The binder covers a surface on the response regulator from Mycobacteriaceae where one helix meets a loop and the start of another helix. Response regulators are signaling proteins, typically switched by phosphorylation of a conserved aspartate. Both the structures and the changes in binding described below are computer predictions, not measurements, and either could be mistaken.

Target sequence: MPNTIVIFEDDAFLLDAYQLKLSSNNEWNAITFSDGESAVARIKDAQPDVVVLDLLMPKKSGIEILREMQADPQTKSIPVIVATNLGQRDIVNEALALGAKDYFIKSETKISEILQAAKKYL

The binder is a 64-residue minibinder, a small bundle of three helices. Its starting version, the first baseline, was:

Starting binder: MSPMMKEIAEDFRSFVPKAGDLSIYKKMLKRAQEFLKSGKNLTPEKRKFLEELVKLIKKMEKKQ

The predicted pose of the binder on its target:
């Protein structure tokens, strides 16, 4: 039975690339969102085993989403991997303090590396 | 090219489509062509990547 991964990424081309990569094997059921709108409700509906989260998105930032997930008992325990181009030390430290399990810089990282890291938290 | 772009290009070179995969594939082609036409948010690196990707997809179509 595949695990469920939720991916938040506002670049529609990258979302398609995630889905193509994930469709090439049977490891994941992938659900993707292109903005932060209603993120906690979407996560509760999806019941994911792991979330991949970009911090820079329209409507609601990933830091706000992390904060809301941390505050909600239904989402607090869900592992979050951050994948973003924001690399400032204070932003990284804030995401980790809010419970992010890993932090990746997209311009330096393969999709396969992010997905492999997600497996660590199953 | 970034590691992510290189990986995506390699995936397209090795891609053997299943029935559902063809819709993702065609959507990515259409989206790449739209980005190239508009020029919006295109660095020279991303433009070169998208141009290569369109060529790869069109070569795959001819092998069908």
């Amino acid at each position: 039975m595949p695990n469920t991964i939720v991916i938040f990424e506002d670049d529609a081309f990258l979302l398609d690339a995630y889905q193509l990569k994930l469709s090439s094997n049977n490891e994941w059921n992938a659900i993707t969102f292109s903005d932060g709108e209603s993120a906690v409700a979407r996560i509760k509906d999806a019941q994911p085993d792991v979330v991949v989260l970009d911090l820079l998105m329209p409507k609601k930032s990933g830091i706000e989403i992390l904060r809301e997930m941390q505050a909600d008992p239904q989402t607090k325990s869900i592992p979050v991997i951050v994948a973003t181009n924001l690399g400032q030390r204070d932003i990284v430290n804030e995401a980790l303090a809010l419970g992010a399990k890993d932090y990746f810089i997209k311009s330096e990282t393969k999709i396969s590396e992010i997905l492999q890291a997600a497996k660590k938290y199953l | 090219m970034s590691p992510m772009m290189k990986e995506i290009a390699e995936d397209f070179r090795s891609f053997v489509p299943k029935a559902g995969d063809l819709s993702i594939y065609k959507k990515m082609l259409k989206r790449a062509q739209e980005f190239l036409k508009s020029g919006k948010n295109l660095t020279p690196e991303k433009r070169k990547f998208l141009e290569e990707l369109v060529k790869l997809i069109k070569k795959m179509e001819k092998k069908q």

The target surface is mixed in character. Its greasy part includes F13, A17, L20 and I111, while D11, D16 and K21 supply charge. In the starting pose, binder helix 1 lay across much of this surface: M4 and I8 covered hydrophobic residues, E7 and D11 paired with target K21, and F12 rested on L20. Helix 2 brought K27 and R31 to target D16. Helix 3 placed F49, L50 and L53 against F13, with K46 paired to target D11. Since both chains have a D11, the text always says which is meant.

## Design 1: I8M, D11A and F35N

This design combined three substitutions, I8M and D11A on helix 1 and F35N on helix 2. Together they were expected to reduce affinity, so the baseline was unchanged. I8 had packed against target F13, A17 and I111, binder D11 had formed a salt bridge with K21, and F35 had only grazed F13. None of the three new side chains could be placed reliably. Alanine has no charge to offer K21, which may have contributed, but the three effects cannot be separated.

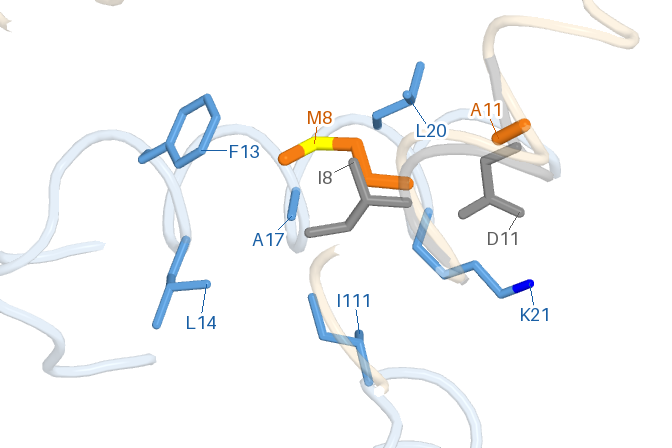
Old side chains in gray and new ones in orange show I8M and D11A beside target residues in blue, including F13, A17, K21 and I111. Throughout, dashed lines are the polar contacts of just the one model drawn; the discussion ignores those that don't recur across predictions.

## Design 2: M4V

Here a single substitution, M4V, shortened a side chain near the beginning of helix 1. It was expected to reduce affinity, and the baseline stayed in place. M4 had reached across target L14, K106 and I111, touching both the loop and its hydrophobic neighbors. The position of V4 was uncertain in the model. Valine is also hydrophobic but smaller, so a likely reason is that it covered less of this surface.

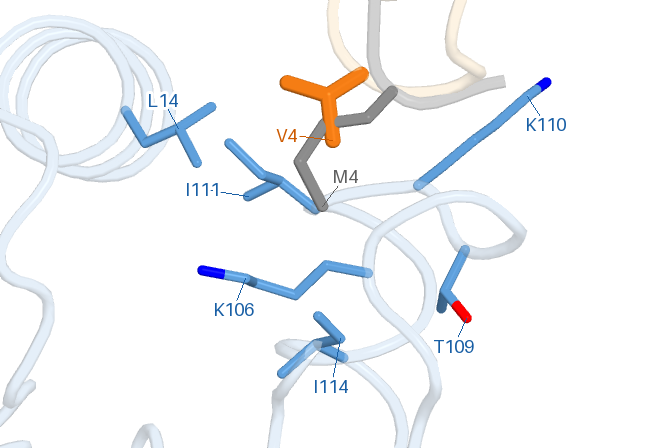
M4V is shown near target L14, K106 and I111.

## Design 3: E7T, D11G and K18Y

Three helix 1 substitutions were made at once: E7T, D11G and K18Y. The combination was expected to reduce affinity by a wide margin, and it was not carried forward. E7 had been the busiest residue in the interface, with a salt bridge to K21, hydrogen bonds to S112 and to the backbone of I111 and S112, and packing against K110, I111 and S112. Binder D11 had also paired with K21, whereas K18 had made only slight contact with S23 and S24. The model gave no dependable placement for the replacements. Both E7T and D11G removed a negative charge facing K21, a plausible cause of the large loss, though K18Y may have played a part.

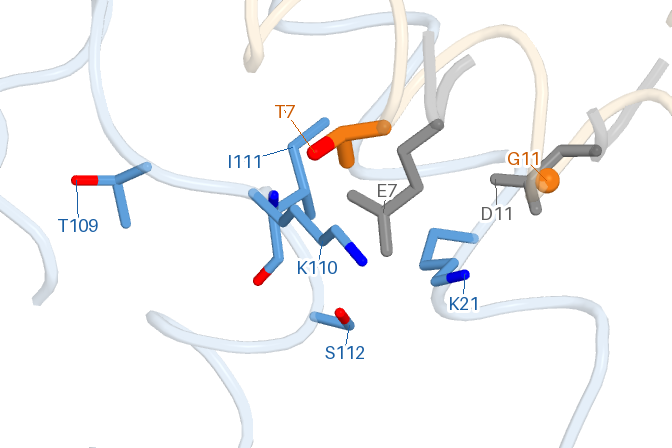
E7T and D11G are laid onto the earlier design's pose, near target K21, K110, I111 and S112.

## Design 4: E7D, I24D and K27I

This design joined E7D on helix 1 with I24D and K27I on helix 2. As a set, they were expected to reduce affinity, leaving the baseline as before. E7 had its salt bridge and hydrogen bonds to lose, I24 had packed on target L20, and K27 had paired with D16. No new contacts could be assigned with confidence. Aspartate keeps the charge of glutamate on a shorter side chain, but I24D also put a charge where a greasy residue had met L20, and K27I removed a positive charge near D16. Any of these could have contributed.

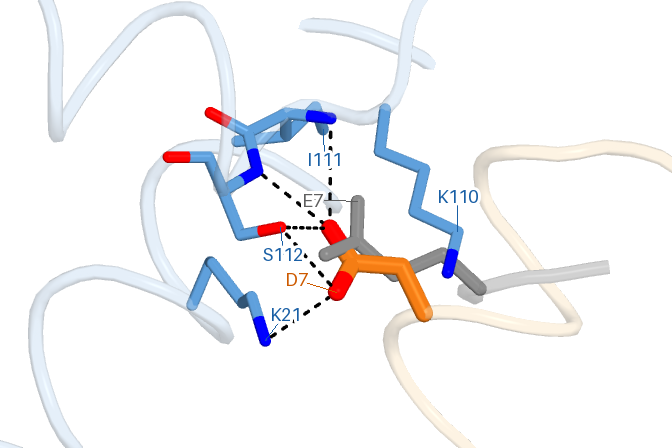
E7D is shown with target K21, K110, I111 and S112.

## Design 5: R31K

R31K, the only substitution here, exchanged one positively charged residue for another on helix 2. It was expected to leave affinity about the same, and the baseline was kept. R31 had packed on target A12, F13 and D16 while forming a salt bridge with D16. K31 kept that salt bridge and the packing on A12 and F13, and its side chain gained a hydrogen bond to the backbone of A12. Packing on D16 was lost, both here and from nearby K27. The retained positive charge probably explains much of the tolerance.

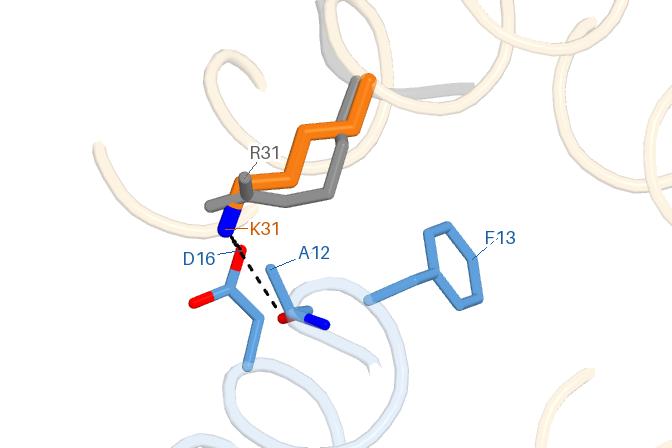
R31K is shown beside target A12, F13 and D16.

## Design 6: M4F, I8K and R31E

Two helix 1 substitutions, M4F and I8K, were combined with R31E on helix 2. A large reduction in affinity was expected from the trio, and the baseline remained the same. M4 had covered L14, K106 and I111; I8 had packed on F13, A17 and I111; R31 had paired with D16. The new side chains had no trustworthy positions. R31E would set a negative charge near the negative D16, and I8K a positive charge among greasy residues. Both are likely liabilities, but their shares, and that of M4F, are unknown.

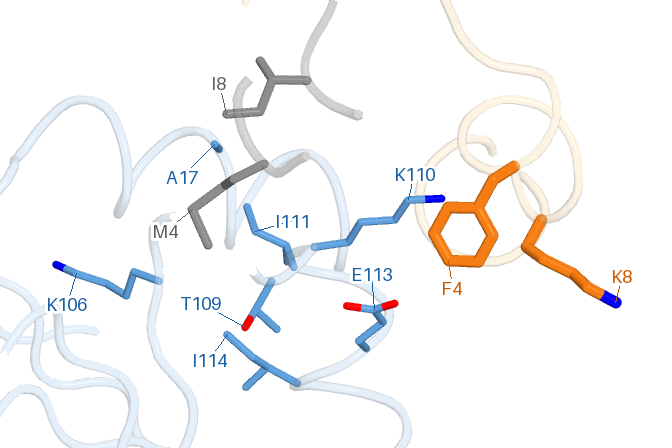
M4F and I8K are laid onto the earlier design's pose, with target A17, K106 and I111 among the residues drawn.

## Design 7: M4D, D11V and F49Y

M4D and D11V altered helix 1, while F49Y altered helix 3. With all three in place, affinity was expected to fall sharply, so this design was set aside. The baseline's M4 had packed on L14, K106 and I111, its D11 had paired with target K21, and its F49 had packed on F13. The replacements could not be located with confidence. M4D gave up hydrophobic cover and D11V gave up a charge partner for K21, either of which may have hurt. The result does not show whether F49Y mattered.

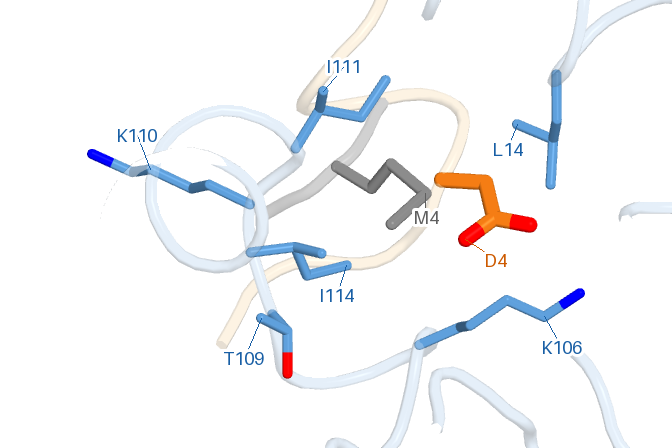
M4D is laid onto the earlier design's pose, near target L14, K106 and I111.

## Design 8: K46I

K46I replaced a charged residue on helix 3 with a greasy one. This lone substitution was expected to reduce affinity, and the baseline held. K46 had formed a salt bridge with target D11. Isoleucine cannot make one, and the model did not settle on a clear position for it. Loss of the positive charge opposite D11 is the simplest explanation.

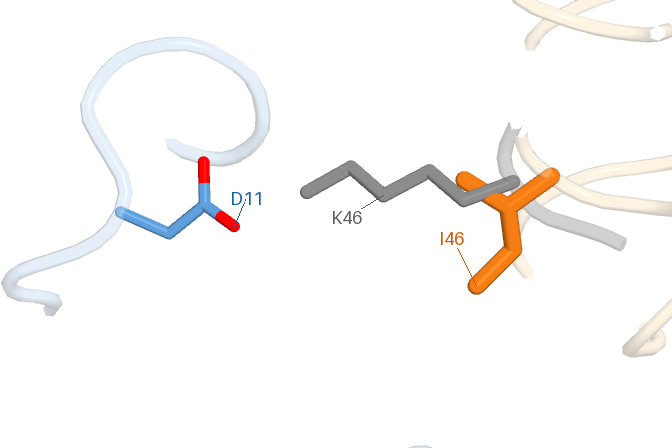
K46I is shown facing target D11.

## Design 9: E7Q

E7Q, made alone, kept the approximate size of the helix 1 side chain but removed its charge. It was expected to reduce affinity, so E7 stayed in the baseline. The original residue had combined a salt bridge to K21 with hydrogen bonds at I111 and S112 and packing around K110. Q7 had no reliably modelled contacts. Glutamine can still form hydrogen bonds, which suggests that the negative charge itself was valuable beside K21.

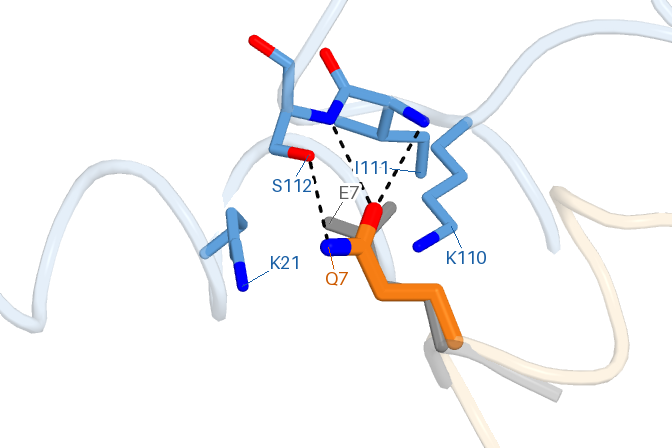
E7Q is shown with target K21, K110, I111 and S112.

## Design 10: S2Y, R31M and L50I

This design changed the N-terminal loop with S2Y, helix 2 with R31M and helix 3 with L50I. The three substitutions together were expected to reduce affinity greatly, and none was retained. S2 had packed on S107, R31 had paired with D16 and packed around it, and L50 had packed on F13. Where the new side chains would sit was unclear. R31M removed the positive charge facing D16, a probable weakness, but the design cannot apportion the loss.

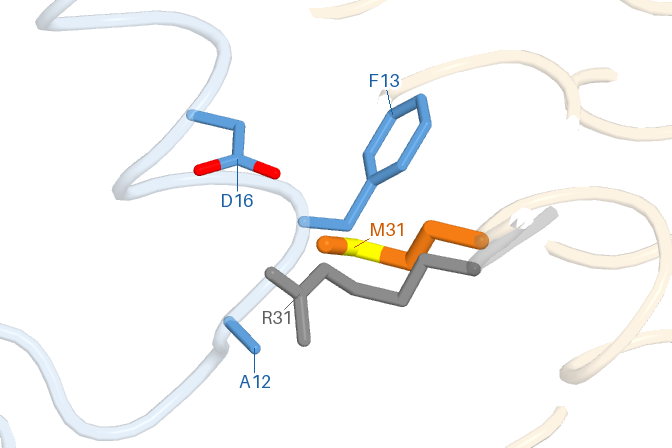
R31M is shown beside target A12, F13 and D16.

## Design 11: D21N, K46R and E61I

D21N in the loop after helix 1 was joined by K46R and E61I on helix 3. The combination was expected to enhance affinity, and it became the new baseline with all three substitutions. N21 kept the hydrogen bond to target S23 and added packing on L20. R46 preserved the salt bridge to target D11, in keeping with its positive charge. Residue 61 had no steady target contact before or after. The contacts do not reveal which substitution was responsible for the gain.

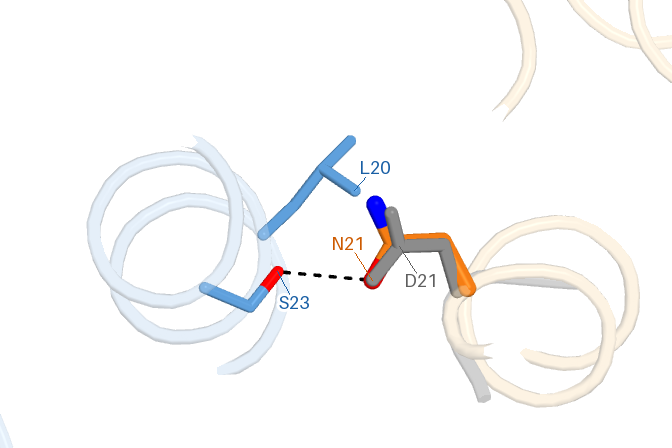
D21N is shown near target L20 and S23.

## Design 12: F12Y

F12Y added a hydroxyl group to an aromatic side chain on helix 1. On its own, this substitution was expected to enhance affinity strongly, and Y12 joined the baseline. Both F12 and Y12 packed on L20, so the direct contact hardly explains the size of the gain. Elsewhere, M4 gained packing on T109, M5 on F13 and F35 on A12. In exchange, P3 lost its packing on T109, and N21 lost both its packing on L20 and its hydrogen bond to S23. The added hydrophobic contacts may have helped.

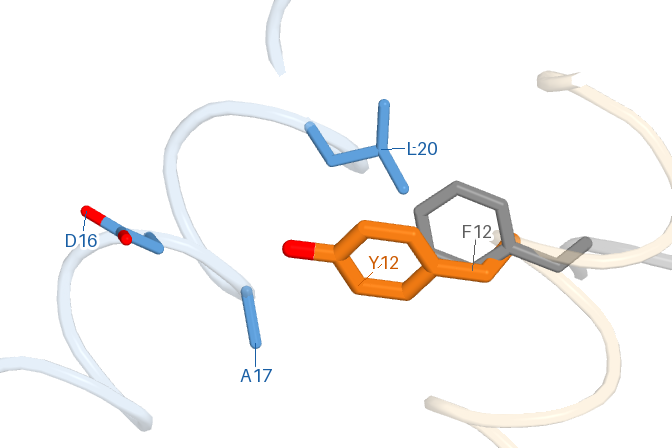
F12Y is shown beside target D16, A17 and L20.

## Design 13: K27A

K27A trimmed a long, charged helix 2 side chain to a small one. Affinity was expected to improve, and this single substitution was carried into the baseline. K27 had paired with D16 in the starting design, but in the current baseline it had no steady target contact, and A27 had none either. The one listed change was a loss, of E7's packing on I111. The contacts therefore leave the improvement unexplained.

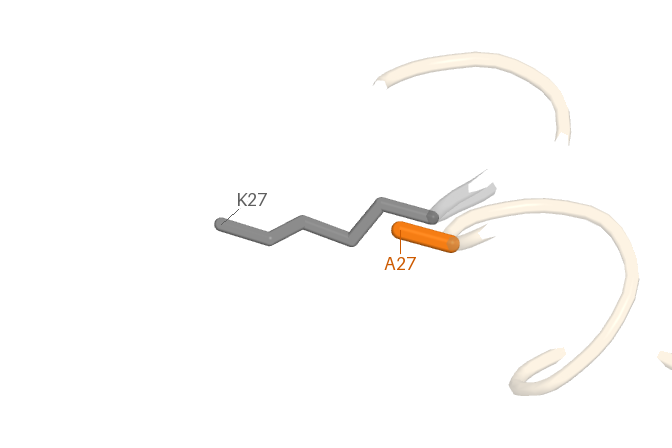
K27A is shown at a position with no target residue close enough to be drawn.

## Design 14: R46M

R46M put an uncharged side chain at the helix 3 position facing target D11. The substitution was expected to reduce affinity severely, so R46 remained in the baseline. R46 had both paired with D11 and packed on F13; M46 kept only the packing. Binder N41 also lost its hydrogen bond to D11 and its packing there. Hydrophobic contact with F13 evidently did not make up for these losses in the prediction, probably because D11 was left without its charged partner.

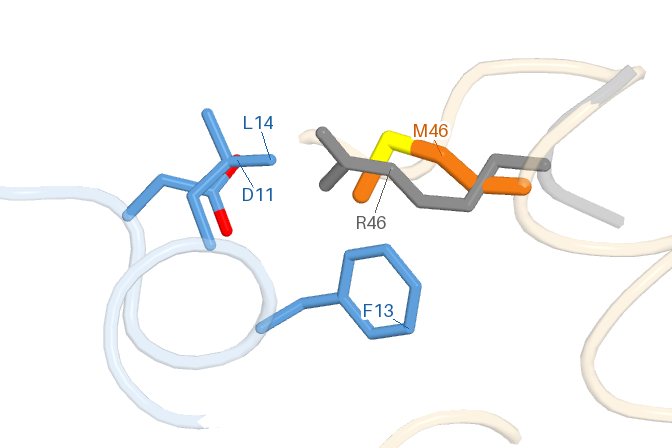
R46M is shown near target D11, F13 and L14.

## Design 15: L50I

L50I exchanged two greasy side chains of similar size but different shape on helix 3. Tested alone, it was expected to reduce affinity substantially, and L50 was kept in the baseline. Both residues packed on F13. Around them, however, M5 and I8 lost packing on F13, and F35 lost packing on A12. There were gains too: a backbone-to-backbone hydrogen bond between M4 and T109, one from K18 to the backbone of S23, and packing of M28 on D16. The weaker cover over F13 may have outweighed them.

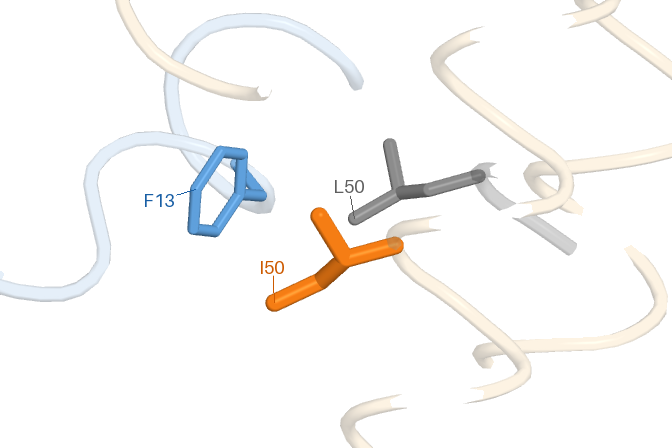
L50I is shown against target F13.

## Design 16: F15W

F15W enlarged an aromatic side chain on helix 1. It was expected to make little difference to affinity, and the baseline kept F15. Both versions packed on L20. A shared aromatic, largely hydrophobic character may account for the similar result.

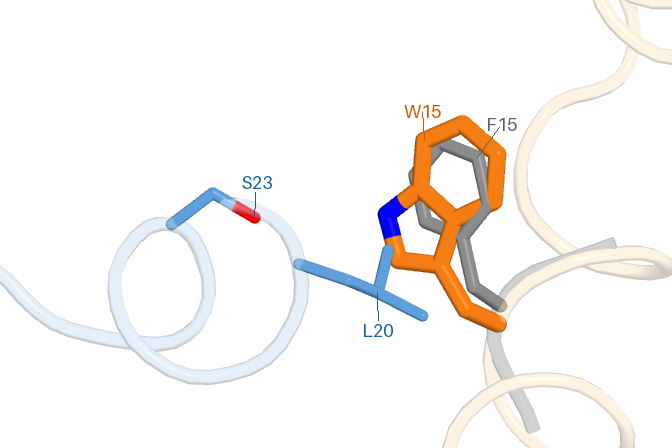
F15W is shown with target L20 and S23.

## The final design and what the target wants

The best design overall was the baseline set by K27A. It also carried D21N, K46R, E61I and F12Y, and was expected to bind far more strongly than the starting binder.

Final binder: MSPMMKEIAEDYRSFVPKAGNLSIYKAMLKRAQEFLKSGKNLTPERRKFLEELVKLIKKMIKKQ

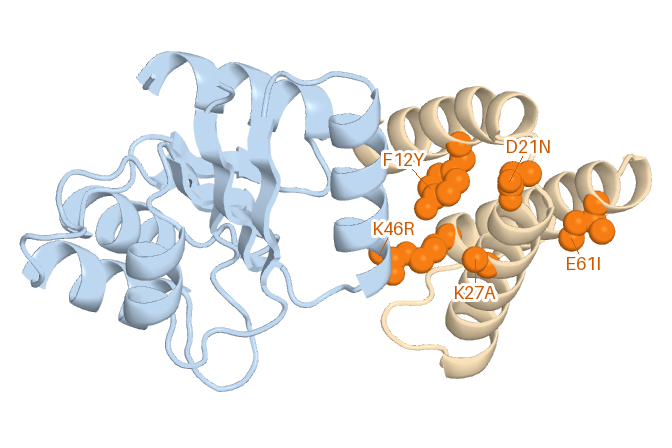
The whole final complex shows the target in pale blue and the binder in pale orange, with side chains that differ from the start as orange spheres.

The predictions favor a binder that matches the target's charges while covering its greasy residues. At position 7, a glutamate suits K21 and the neighboring I111 and S112; E7Q, tested alone, argues for keeping the negative charge. Binder D11 also pairs with K21, but its replacements always came with other substitutions, so its importance is less certain.

Position 46 needs a positive charge opposite target D11. Isoleucine and methionine each did worse there when tested alone, while arginine appeared in an improved combination. Position 31 accepted either arginine or lysine near D16. Its glutamate and methionine versions came only in poor combinations, so avoiding them is sensible but not proven.

For the hydrophobic surface, the predictions favor methionine over valine at position 4 and leucine over isoleucine at position 50. I8 and F49 also cover F13, though no substitution isolated their value. Near L20, tyrosine was clearly preferred to phenylalanine at position 12, whereas position 15 accepted phenylalanine or tryptophan.

Alanine at position 27 was favored without a contact to explain it, and the separate effects of D21N and E61I remain unknown. Above all, the predictions advise against stripping charge from positions 7 and 46, and against assuming that one greasy side chain can stand in for another.